Design review: a nanobody against the DUF6922 domain-containing protein from a Parcubacteria group bacterium

This site asks one binder to do two different jobs. Most of it is a greasy helical surface with two tryptophans, several leucines and an isoleucine, which calls for close nonpolar packing. At its edge sits an arginine whose positive charge needs an answer, beside a glycine-containing loop that offers little except backbone. The binder has to cover the first region without leaving the second unsatisfied.

Structures and outcomes alike were computed, not measured, so every binding effect described here is a model's prediction. Whether any of these nanobodies really binds is unknown.

Target sequence: MAMSKHLKATPSRKIPKELAPLFWSYRTDDLDIEKDRRVITEQTINYGTWAQWQWLARTYGKKMVRDTLSQTPKTAIRPGALTLASLIFDIQ
Starting nanobody: QVQLVESGGGLVQAGDSLRLSCAASGRTSRLALMAWFRQAPGKEREFVAAILRFVDYTYYADSVRGRFTISKDNAKNTVNLRMNSLKSEDTAIYYCAASVYVDIDGLRDESSYNYWGQGTQVTVSS

Predicted structure:
């Protein structure tokens, strides 16, 4: 019998201060890591530094980032960013 | 916080090969993209080649494609440029550059790079 996955209550999680510059058109205090995954992923992939991309991968995991970007219109991601994200996150 | 130091420049004959090296020190884990640019006397600085540190991706200017090879050694925090079949037109100061951003759309643009080395002279005679 497989044990159930580790489940946690979901308190509101705020983005780190280091990522705040990526969200110039948002109130960063209102962004929630779980609820706003799409916006956080898109902005980080489009405009982030390598350190911010590493944060993204640690926070969501490779599979979730890939799934989020796969559901994102290709025109929402800059071509060079999409190319690199495809290599790093195994997007087909 | 990151320093780049080029080496390996010199005087060579047309047709010769030369290997440039760029050593990065400081907070090098932040670097995602590294490149070589060059500036000939009286000309604007131009892109030569770029390499990503964490995936297998390289890009070359048309004028050097097939003759130059950019490579990396992440354990030593170095990037190398092997230049084969050198021509007098390759005479320039060669600069190493590095970026913390992972975007390749602007890899040919000087403004995309956060850190620059001092340059190393390559002179190709005859």
């Amino acid at each position: 019998m497989a044990m159930s996955k580790h489940l946690k209550a979901t308190p509101s999680r705020k983005i780190p201060k280091e990522l705040a510059p990526l969200f110039w058109s948002y109130r960063t205090d209102d962004l929630d890591i779980e609820k706003d995954r799409r916006v956080i992923t898109e902005q980080t992939i489009n405009y982030g530094t390598w350190a911010q991309w590493q944060w993204l991968a640690r926070t969501y995991g490779k599979k979730m980032v890939r799934d989020t970007l796969s559901q994102t219109p290709k025109t929402a991601i800059r071509p060079g960013a999409l190319t690199l994200a495809s290599l790093i996150f195994d997007i087909q | 916080q990151v320093q780049l130091v080029e080496s390996g420049g010199g005087l060579v004959q047309a047709g010769d090969s030369l290997r440039l090296s760029c050593a990065a020190s400081g907070r090098t884990s932040r670097l995602a993209l590294m490149a070589w640019f060059r500036q000939a006397p009286g000309k604007e600085r131009e892109f030569v080649a770029a390499i990503l540190r964490f995936v297998d991706y390289t890009y070359y200017a048309d004028s050097v494609r097939g003759r130059f090879t950019i490579s990396k050694d992440n354990a030593k925090n170095t990037v190398n440029l092997r230049m084969n079949s050198l021509k007098s037109e390759d005479t320039a100061i060669y600069y190493c550059a590095a970026s913390v951003y992972v975007d390749i759309d602007g890899l040919r643009d000087e403004s995309s790079y956060n850190y620059w080395g001092q340059g190393t002279q390559v002179t190709v005679s005859s």

Numbering runs sequentially along each chain, not by an antibody scheme. In the starting model, the binder's Ala32, Phe54 and Val102 lay against the target's Trp50, and Val102 also met Trp53. Leu52 covered Leu84, while Val55 sat on Leu87 and Ile88. In the third loop, Val100 and Tyr101 met the Thr49 region, Ile104 packed on Gly80, Thr83 and Leu84, and Asp103 and Asp105 both paired with Arg78. This nanobody was the first parent. Each candidate below was compared with the parent of its moment, and replaced it only where the text says so.

1. The first candidate combined two swaps in the third loop, valine 100 to isoleucine and aspartate 103 to glycine. Val100 had packed on the target's Thr49 and shared a backbone-to-backbone hydrogen bond with Trp50; Asp103 had held a salt bridge with Arg78. Predicted engagement of the target by the double variant waned, and the parent stayed. Ile100 kept both of its predecessor's contacts, but Gly103 only grazed Leu84, and Tyr101 lost its packing on Gly48. The missing negative charge opposite Arg78 is a likely reason, though the pair was not separated here.

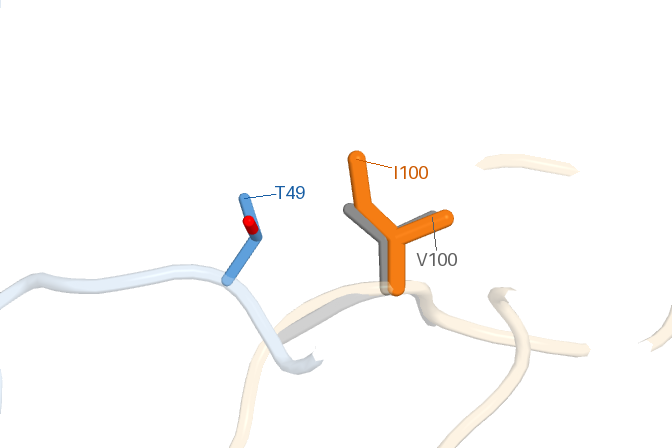
Isoleucine 100 (orange) over the binder's original valine (gray), with the target's Thr49 in blue. Dashes in these pictures mark polar contacts in a single prediction; a bond that most other predictions lack is treated as absent in the text.

2. Next came leucine 31 to asparagine with aspartate 105 to asparagine. Leu31, in the first loop, had only brushed Trp50. Asp105 had paired with Arg78 and also hydrogen-bonded to the backbone of Gly80. Here's what the two swaps were predicted to do to this binder: they lowered affinity by a wide margin. The parent stayed. The model could not place the candidate reliably, so there are no new contacts to read. Asparagine 105 is close in size to aspartate but carries no charge for Arg78, which may have contributed.

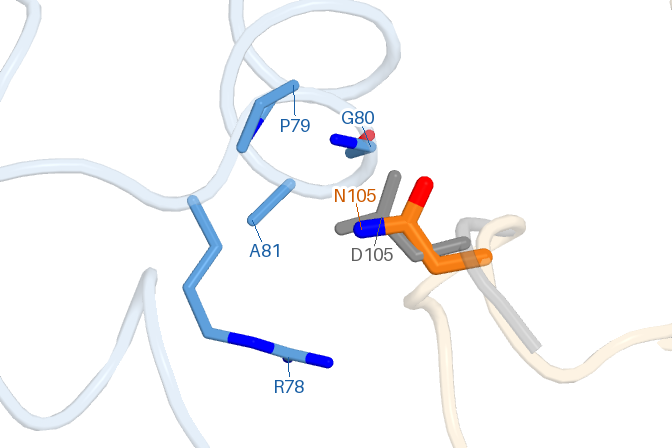
Aspartate 105 to asparagine, with the target's Arg78, Pro79, Gly80 and Ala81.

3. This candidate paired phenylalanine 54 to arginine, in the second loop, with aspartate 103 to glutamate. Phe54 had packed on Trp50, and Asp103 had made its salt bridge with Arg78. Binding affinity following the two swaps turned out far lower in the prediction, and the parent stayed. Again there was no trustworthy placement to inspect. Glutamate keeps the negative charge, so charge loss cannot be the explanation; trading an aromatic ring for a charged chain beside a tryptophan is a plausible one, but the pair leaves it unproven.

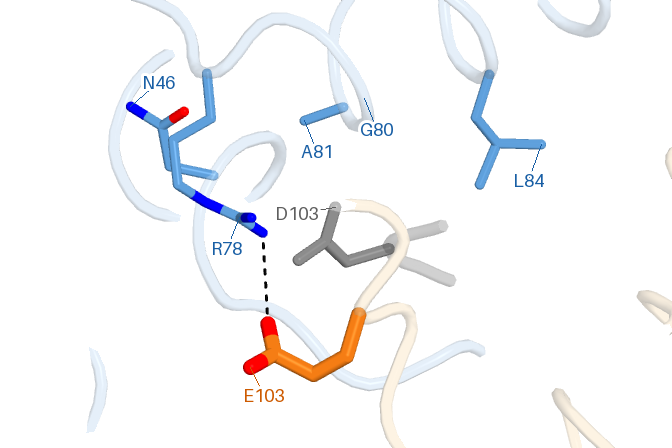
Aspartate 103 to glutamate, with the target's Asn46, Arg78, Gly80, Ala81 and Leu84.

4. Leucine 31 to alanine was joined to aspartate 105 to glutamate. The old residues were those of the second candidate: Leu31 just touching Trp50, Asp105 bound to Arg78 and to the backbone of Gly80. Predicted engagement of the target by this variant waned severely, and the parent stayed. The interface could not be modelled with confidence. Since glutamate is also negative, charge alone does not account for the result; its extra length may fit poorly, but the change at 31 could also have mattered.

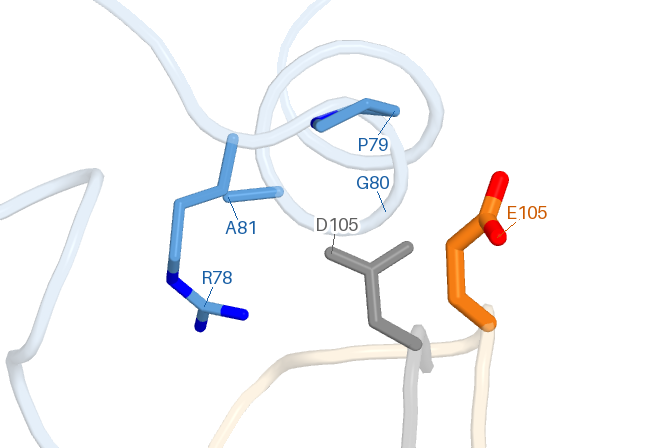
Aspartate 105 to glutamate, with the target's Arg78, Pro79, Gly80 and Ala81.

5. Aspartate 105 to serine was tried alone, which put the question to that position directly. The parent's Asp105 still had its two roles, the salt bridge with Arg78 and the hydrogen bond to the backbone of Gly80. Here's what the swap was predicted to do to this binder: it lowered affinity, plainly though not drastically. The parent stayed. Ser105 kept the hydrogen bond but not the salt bridge. Asp103 gained packing on Gly80, while Tyr101 lost Gly48. The lost charge pairing is the likeliest cause.

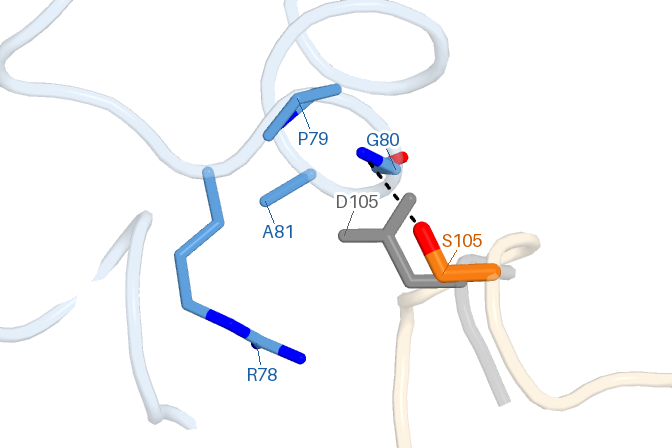
Aspartate 105 to serine, with the target's Arg78, Pro79, Gly80 and Ala81.

6. Leucine 33 to alanine and leucine 52 to phenylalanine were made together. Leu33 had no steady contact with the target; Leu52 packed on Leu84. Binding affinity following the two swaps turned out higher in the prediction, and this candidate became the parent. Phe52 stayed on Leu84 and Ala33 still touched nothing steadily, while Tyr101 lost Gly48 and Asp105 lost its hydrogen bond to Gly80. The listed contacts therefore do not explain the gain. A larger nonpolar side chain over Leu84 may have helped, but the share of each swap is unknown.

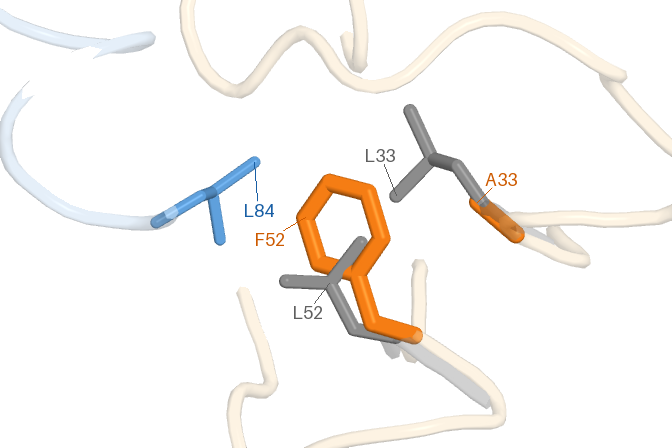
Leucine 52 to phenylalanine and leucine 33 to alanine, with the target's Leu84.

7. Arginine 30 to aspartate, in the first loop, was combined with isoleucine 104 to valine, in the third. Arg30 had barely met Trp50, whereas Ile104 packed on Gly80, Thr83 and Leu84. Predicted engagement of the target by this variant intensified, and it became the parent. Asp30 lightly touched Trp50 and Ala51. Val104 kept all three packing partners and added a backbone-to-backbone hydrogen bond with Gly80, and Asp105 regained its own bond to that glycine's backbone. Those added hydrogen bonds probably helped, though neither swap can be credited alone.

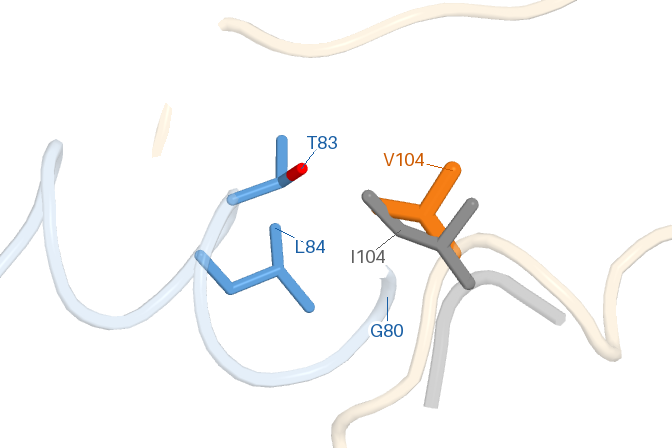
Isoleucine 104 to valine, with the target's Gly80, Thr83 and Leu84.

8. Valine 102 to proline was a single swap at the centre of the third loop, where Val102 packed on Trp50, Trp53 and Leu84. Here's what it was predicted to do to this binder: it raised affinity. The candidate became the parent. Pro102 gave up Leu84 but held both tryptophans and added Thr49, and Tyr101 again packed on Gly48. Proline's rigid, nonpolar ring probably suits this tryptophan-rich surface.

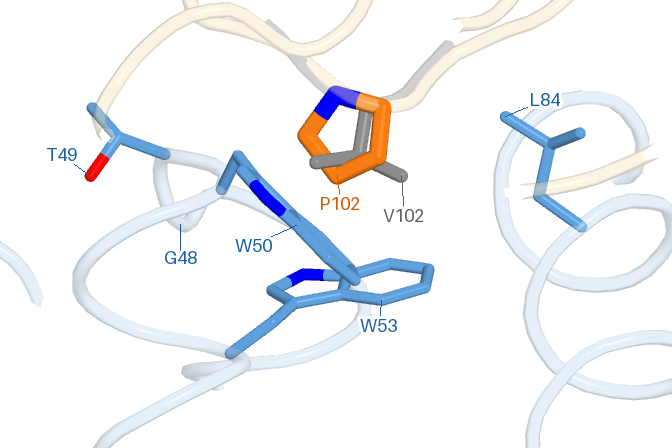
Valine 102 to proline, with the target's Gly48, Thr49, Trp50, Trp53 and Leu84.

9. Tyrosine 101 to arginine was paired with valine 104 to phenylalanine. Tyr101 had packed on Gly48 and Thr49; Val104 had its backbone bond with Gly80 and its packing on Gly80, Thr83 and Leu84. Binding affinity following the two swaps turned out far lower in the prediction, and the parent stayed. Phe104 kept every old contact and reached Leu87 as well. Arg101 hydrogen-bonded to the backbone of Tyr47 but sat near Arg78, and repulsion between the two positive charges is a likely part of the loss.

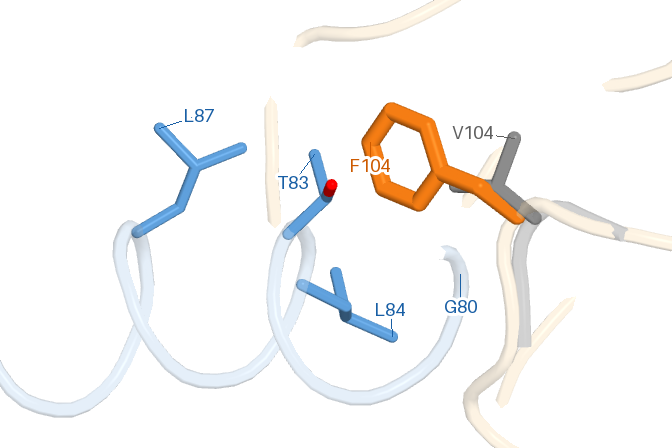
Valine 104 to phenylalanine, with the target's Gly80, Thr83, Leu84 and Leu87.

10. Leucine 31 to isoleucine was joined to valine 100 to isoleucine. Leu31 grazed Trp50, and Val100 packed on Thr49 while sharing its backbone bond with Trp50. Predicted engagement of the target by this variant persisted essentially unchanged, so the parent stayed. Both isoleucines reproduced the old contacts, as might be expected when one branched nonpolar side chain replaces another.

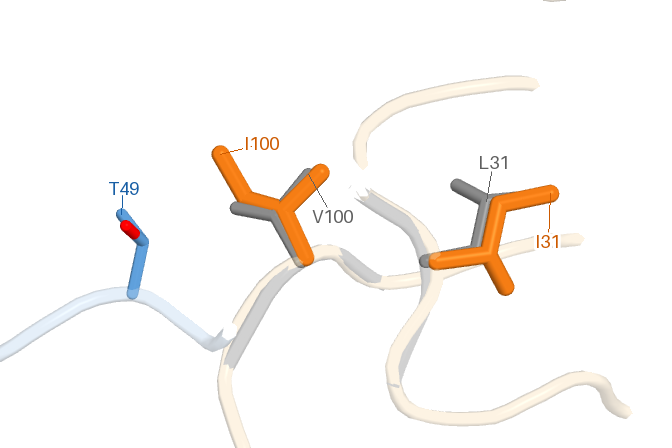
Valine 100 to isoleucine and leucine 31 to isoleucine, with the target's Thr49.

11. Phenylalanine 52 to glycine removed the side chain that packed on Leu84. Here's what the swap was predicted to do to this binder: it lowered affinity. The parent stayed. Gly52 had no steady contact. Val55 and Tyr57 moved onto Leu84, but the hydrogen bond from the backbone of Ser29 to Gln54 disappeared. The neighbours apparently did not make up for the lost nonpolar bulk.

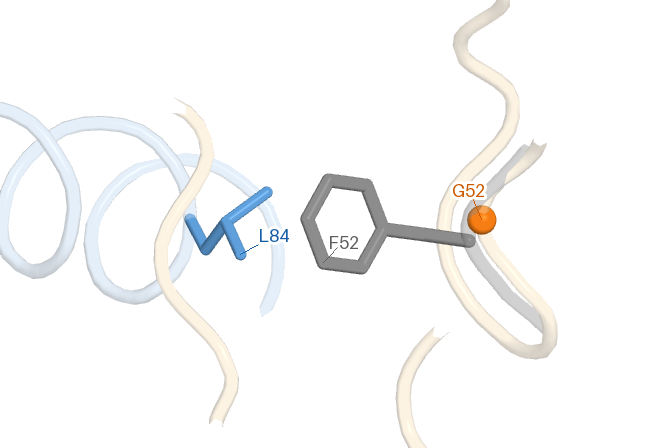
Phenylalanine 52 to glycine, with the target's Leu84.

12. Valine 100 to isoleucine returned, now with serine 112 to glycine. Val100 had its usual contacts with Thr49 and Trp50; Ser112 had no steady contact with the target. Binding affinity following the two swaps turned out about the same in the prediction, and the parent stayed. Ile100 repeated valine's contacts and Gly112 made none, which fits the flat result.

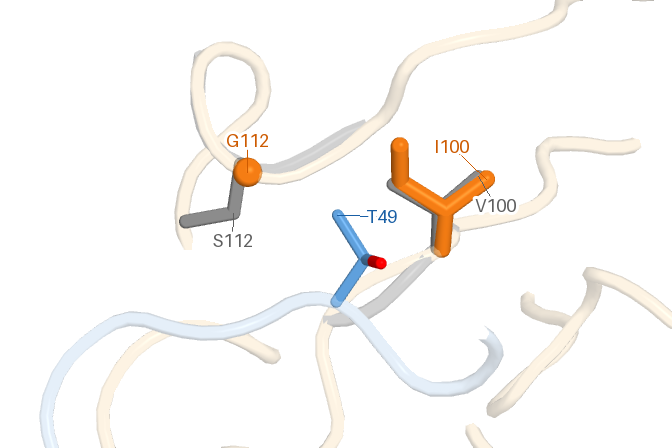
Valine 100 to isoleucine, from the candidate that also carried serine 112 to glycine, with the target's Thr49.

13. Valine 100 to isoleucine was then tested by itself, against the same packing on Thr49 and the same backbone bond with Trp50. Predicted engagement of the target by this variant held about level, and the parent stayed. Both contacts survived, so the slightly larger side chain seems to be tolerated without adding anything.

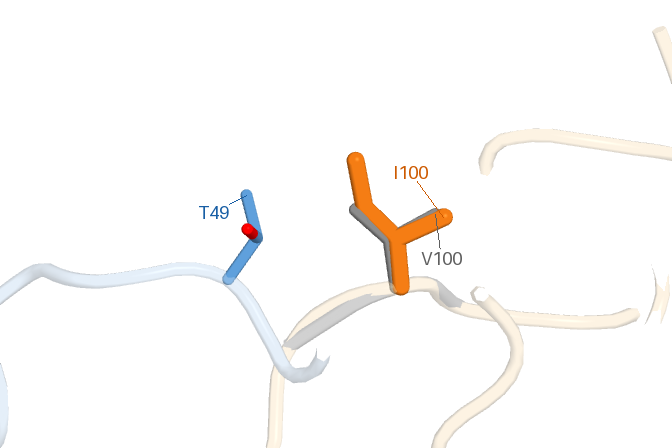
Valine 100 to isoleucine as a single swap, with the target's Thr49.

14. Leucine 31 to isoleucine was also tested alone, at a position that merely skimmed Trp50. Here's what the swap was predicted to do to this binder: it left affinity about where it was. The parent stayed. Ile31 made the same faint contact, and two nonpolar side chains of equal size would be expected to behave alike there.

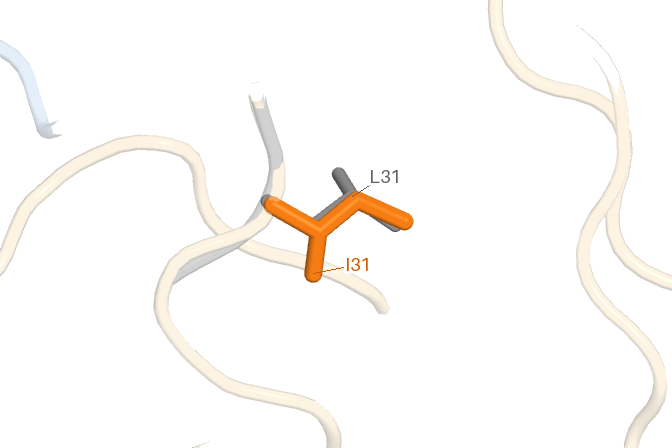
Leucine 31 to isoleucine, with no target residue close enough to be drawn.

15. Aspartate 30 to glutamate was combined with tyrosine 57 to valine. Asp30 lightly touched Trp50 and Ala51, and Tyr57 did the same to Thr83 and Leu87. Binding affinity following the two swaps turned out about unchanged in the prediction, and the parent stayed. Glu30 kept only Trp50 and Val57 only Leu87, both faintly. Ser29 lost its backbone bond to Gln54, and Val55 lost Ile88. The contacts do not show why these losses cost so little.

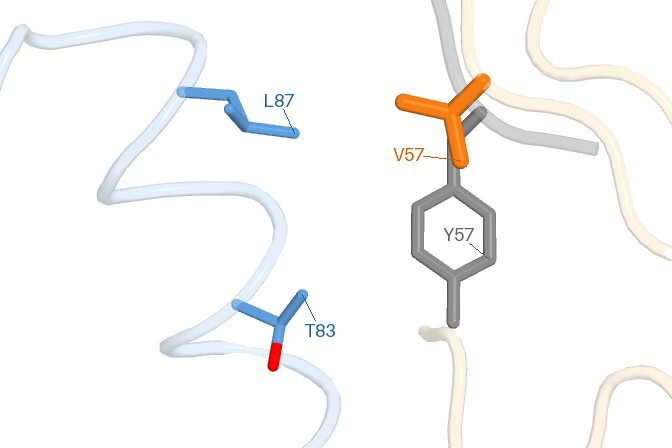
Tyrosine 57 to valine, with the target's Thr83 and Leu87.

16. Aspartate 30 to isoleucine was made with phenylalanine 52 to methionine. Asp30 had its light touch on Trp50 and Ala51, and Phe52 packed on Leu84. Predicted engagement of the target by this variant stayed about the same, and the parent stayed. Ile30 and Met52 kept those contacts, although the Ser29 bond to Gln54 was lost. Methionine is also large and nonpolar, which may be why it could stand in for phenylalanine.

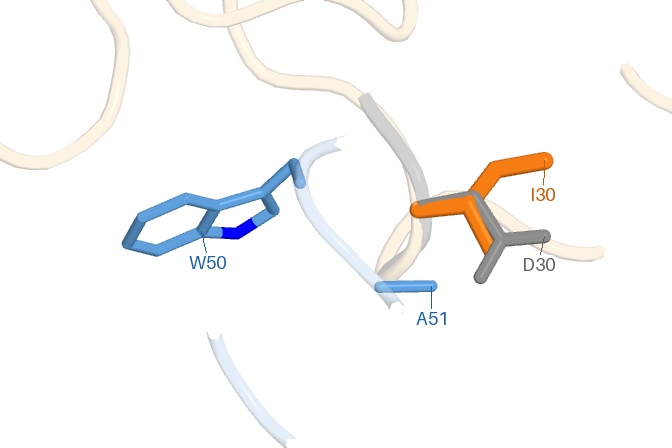
Aspartate 30 to isoleucine, with the target's Trp50 and Ala51.

The overall best was therefore the candidate from paragraph 8, carrying Asp30, Ala33, Phe52, Pro102 and Val104. Its predicted affinity was far higher than that of the starting nanobody.

Final nanobody: QVQLVESGGGLVQAGDSLRLSCAASGRTSDLAAMAWFRQAPGKEREFVAAIFRFVDYTYYADSVRGRFTISKDNAKNTVNLRMNSLKSEDTAIYYCAASVYPDVDGLRDESSYNYWGQGTQVTVSS

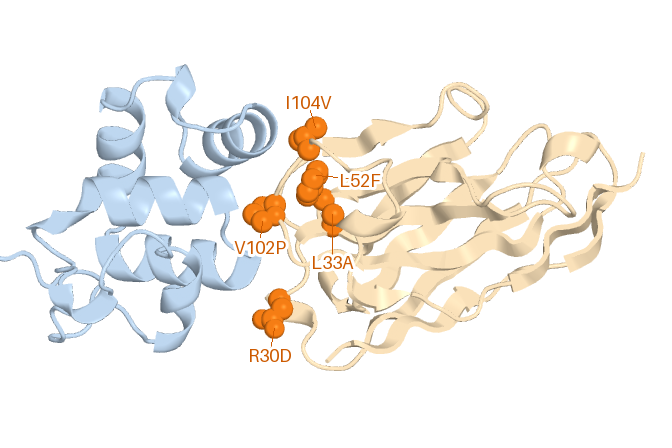
The whole final complex, with the target in pale blue, the binder in pale orange and the side chains that differ from the start as orange spheres.

What this target wants from a binder, as far as the predictions go, is nonpolar cover over its helices and negative charge near Arg78. Position 52 favors a large nonpolar side chain over Leu84: glycine alone was worse, while methionine, tested with a change at 30, was about level with phenylalanine. Proline at 102 is favored against Trp50 and Trp53. Phenylalanine at 54 covers Trp50, and arginine there appeared only in a far weaker pair.

The predictions favor keeping aspartate at 103 and 105. Serine at 105 was worse on its own; the other replacements at these positions also fared worse, but always beside a second swap. In the final model Asp103 holds the salt bridge with Arg78, while Asp105 bonds to the backbone of Gly80. Valine at 104 suits the Gly80, Thr83 and Leu84 pocket, though its separate contribution is unproven, as is the harm from phenylalanine.

Position 100 accepts valine or isoleucine, and 31 accepts leucine or isoleucine. Position 30 looks permissive, having been varied only in pairs. Above all, the predictions favor avoiding lost nonpolar bulk at 52, lost charge at 105 and, more tentatively, a new positive charge at 101 near Arg78.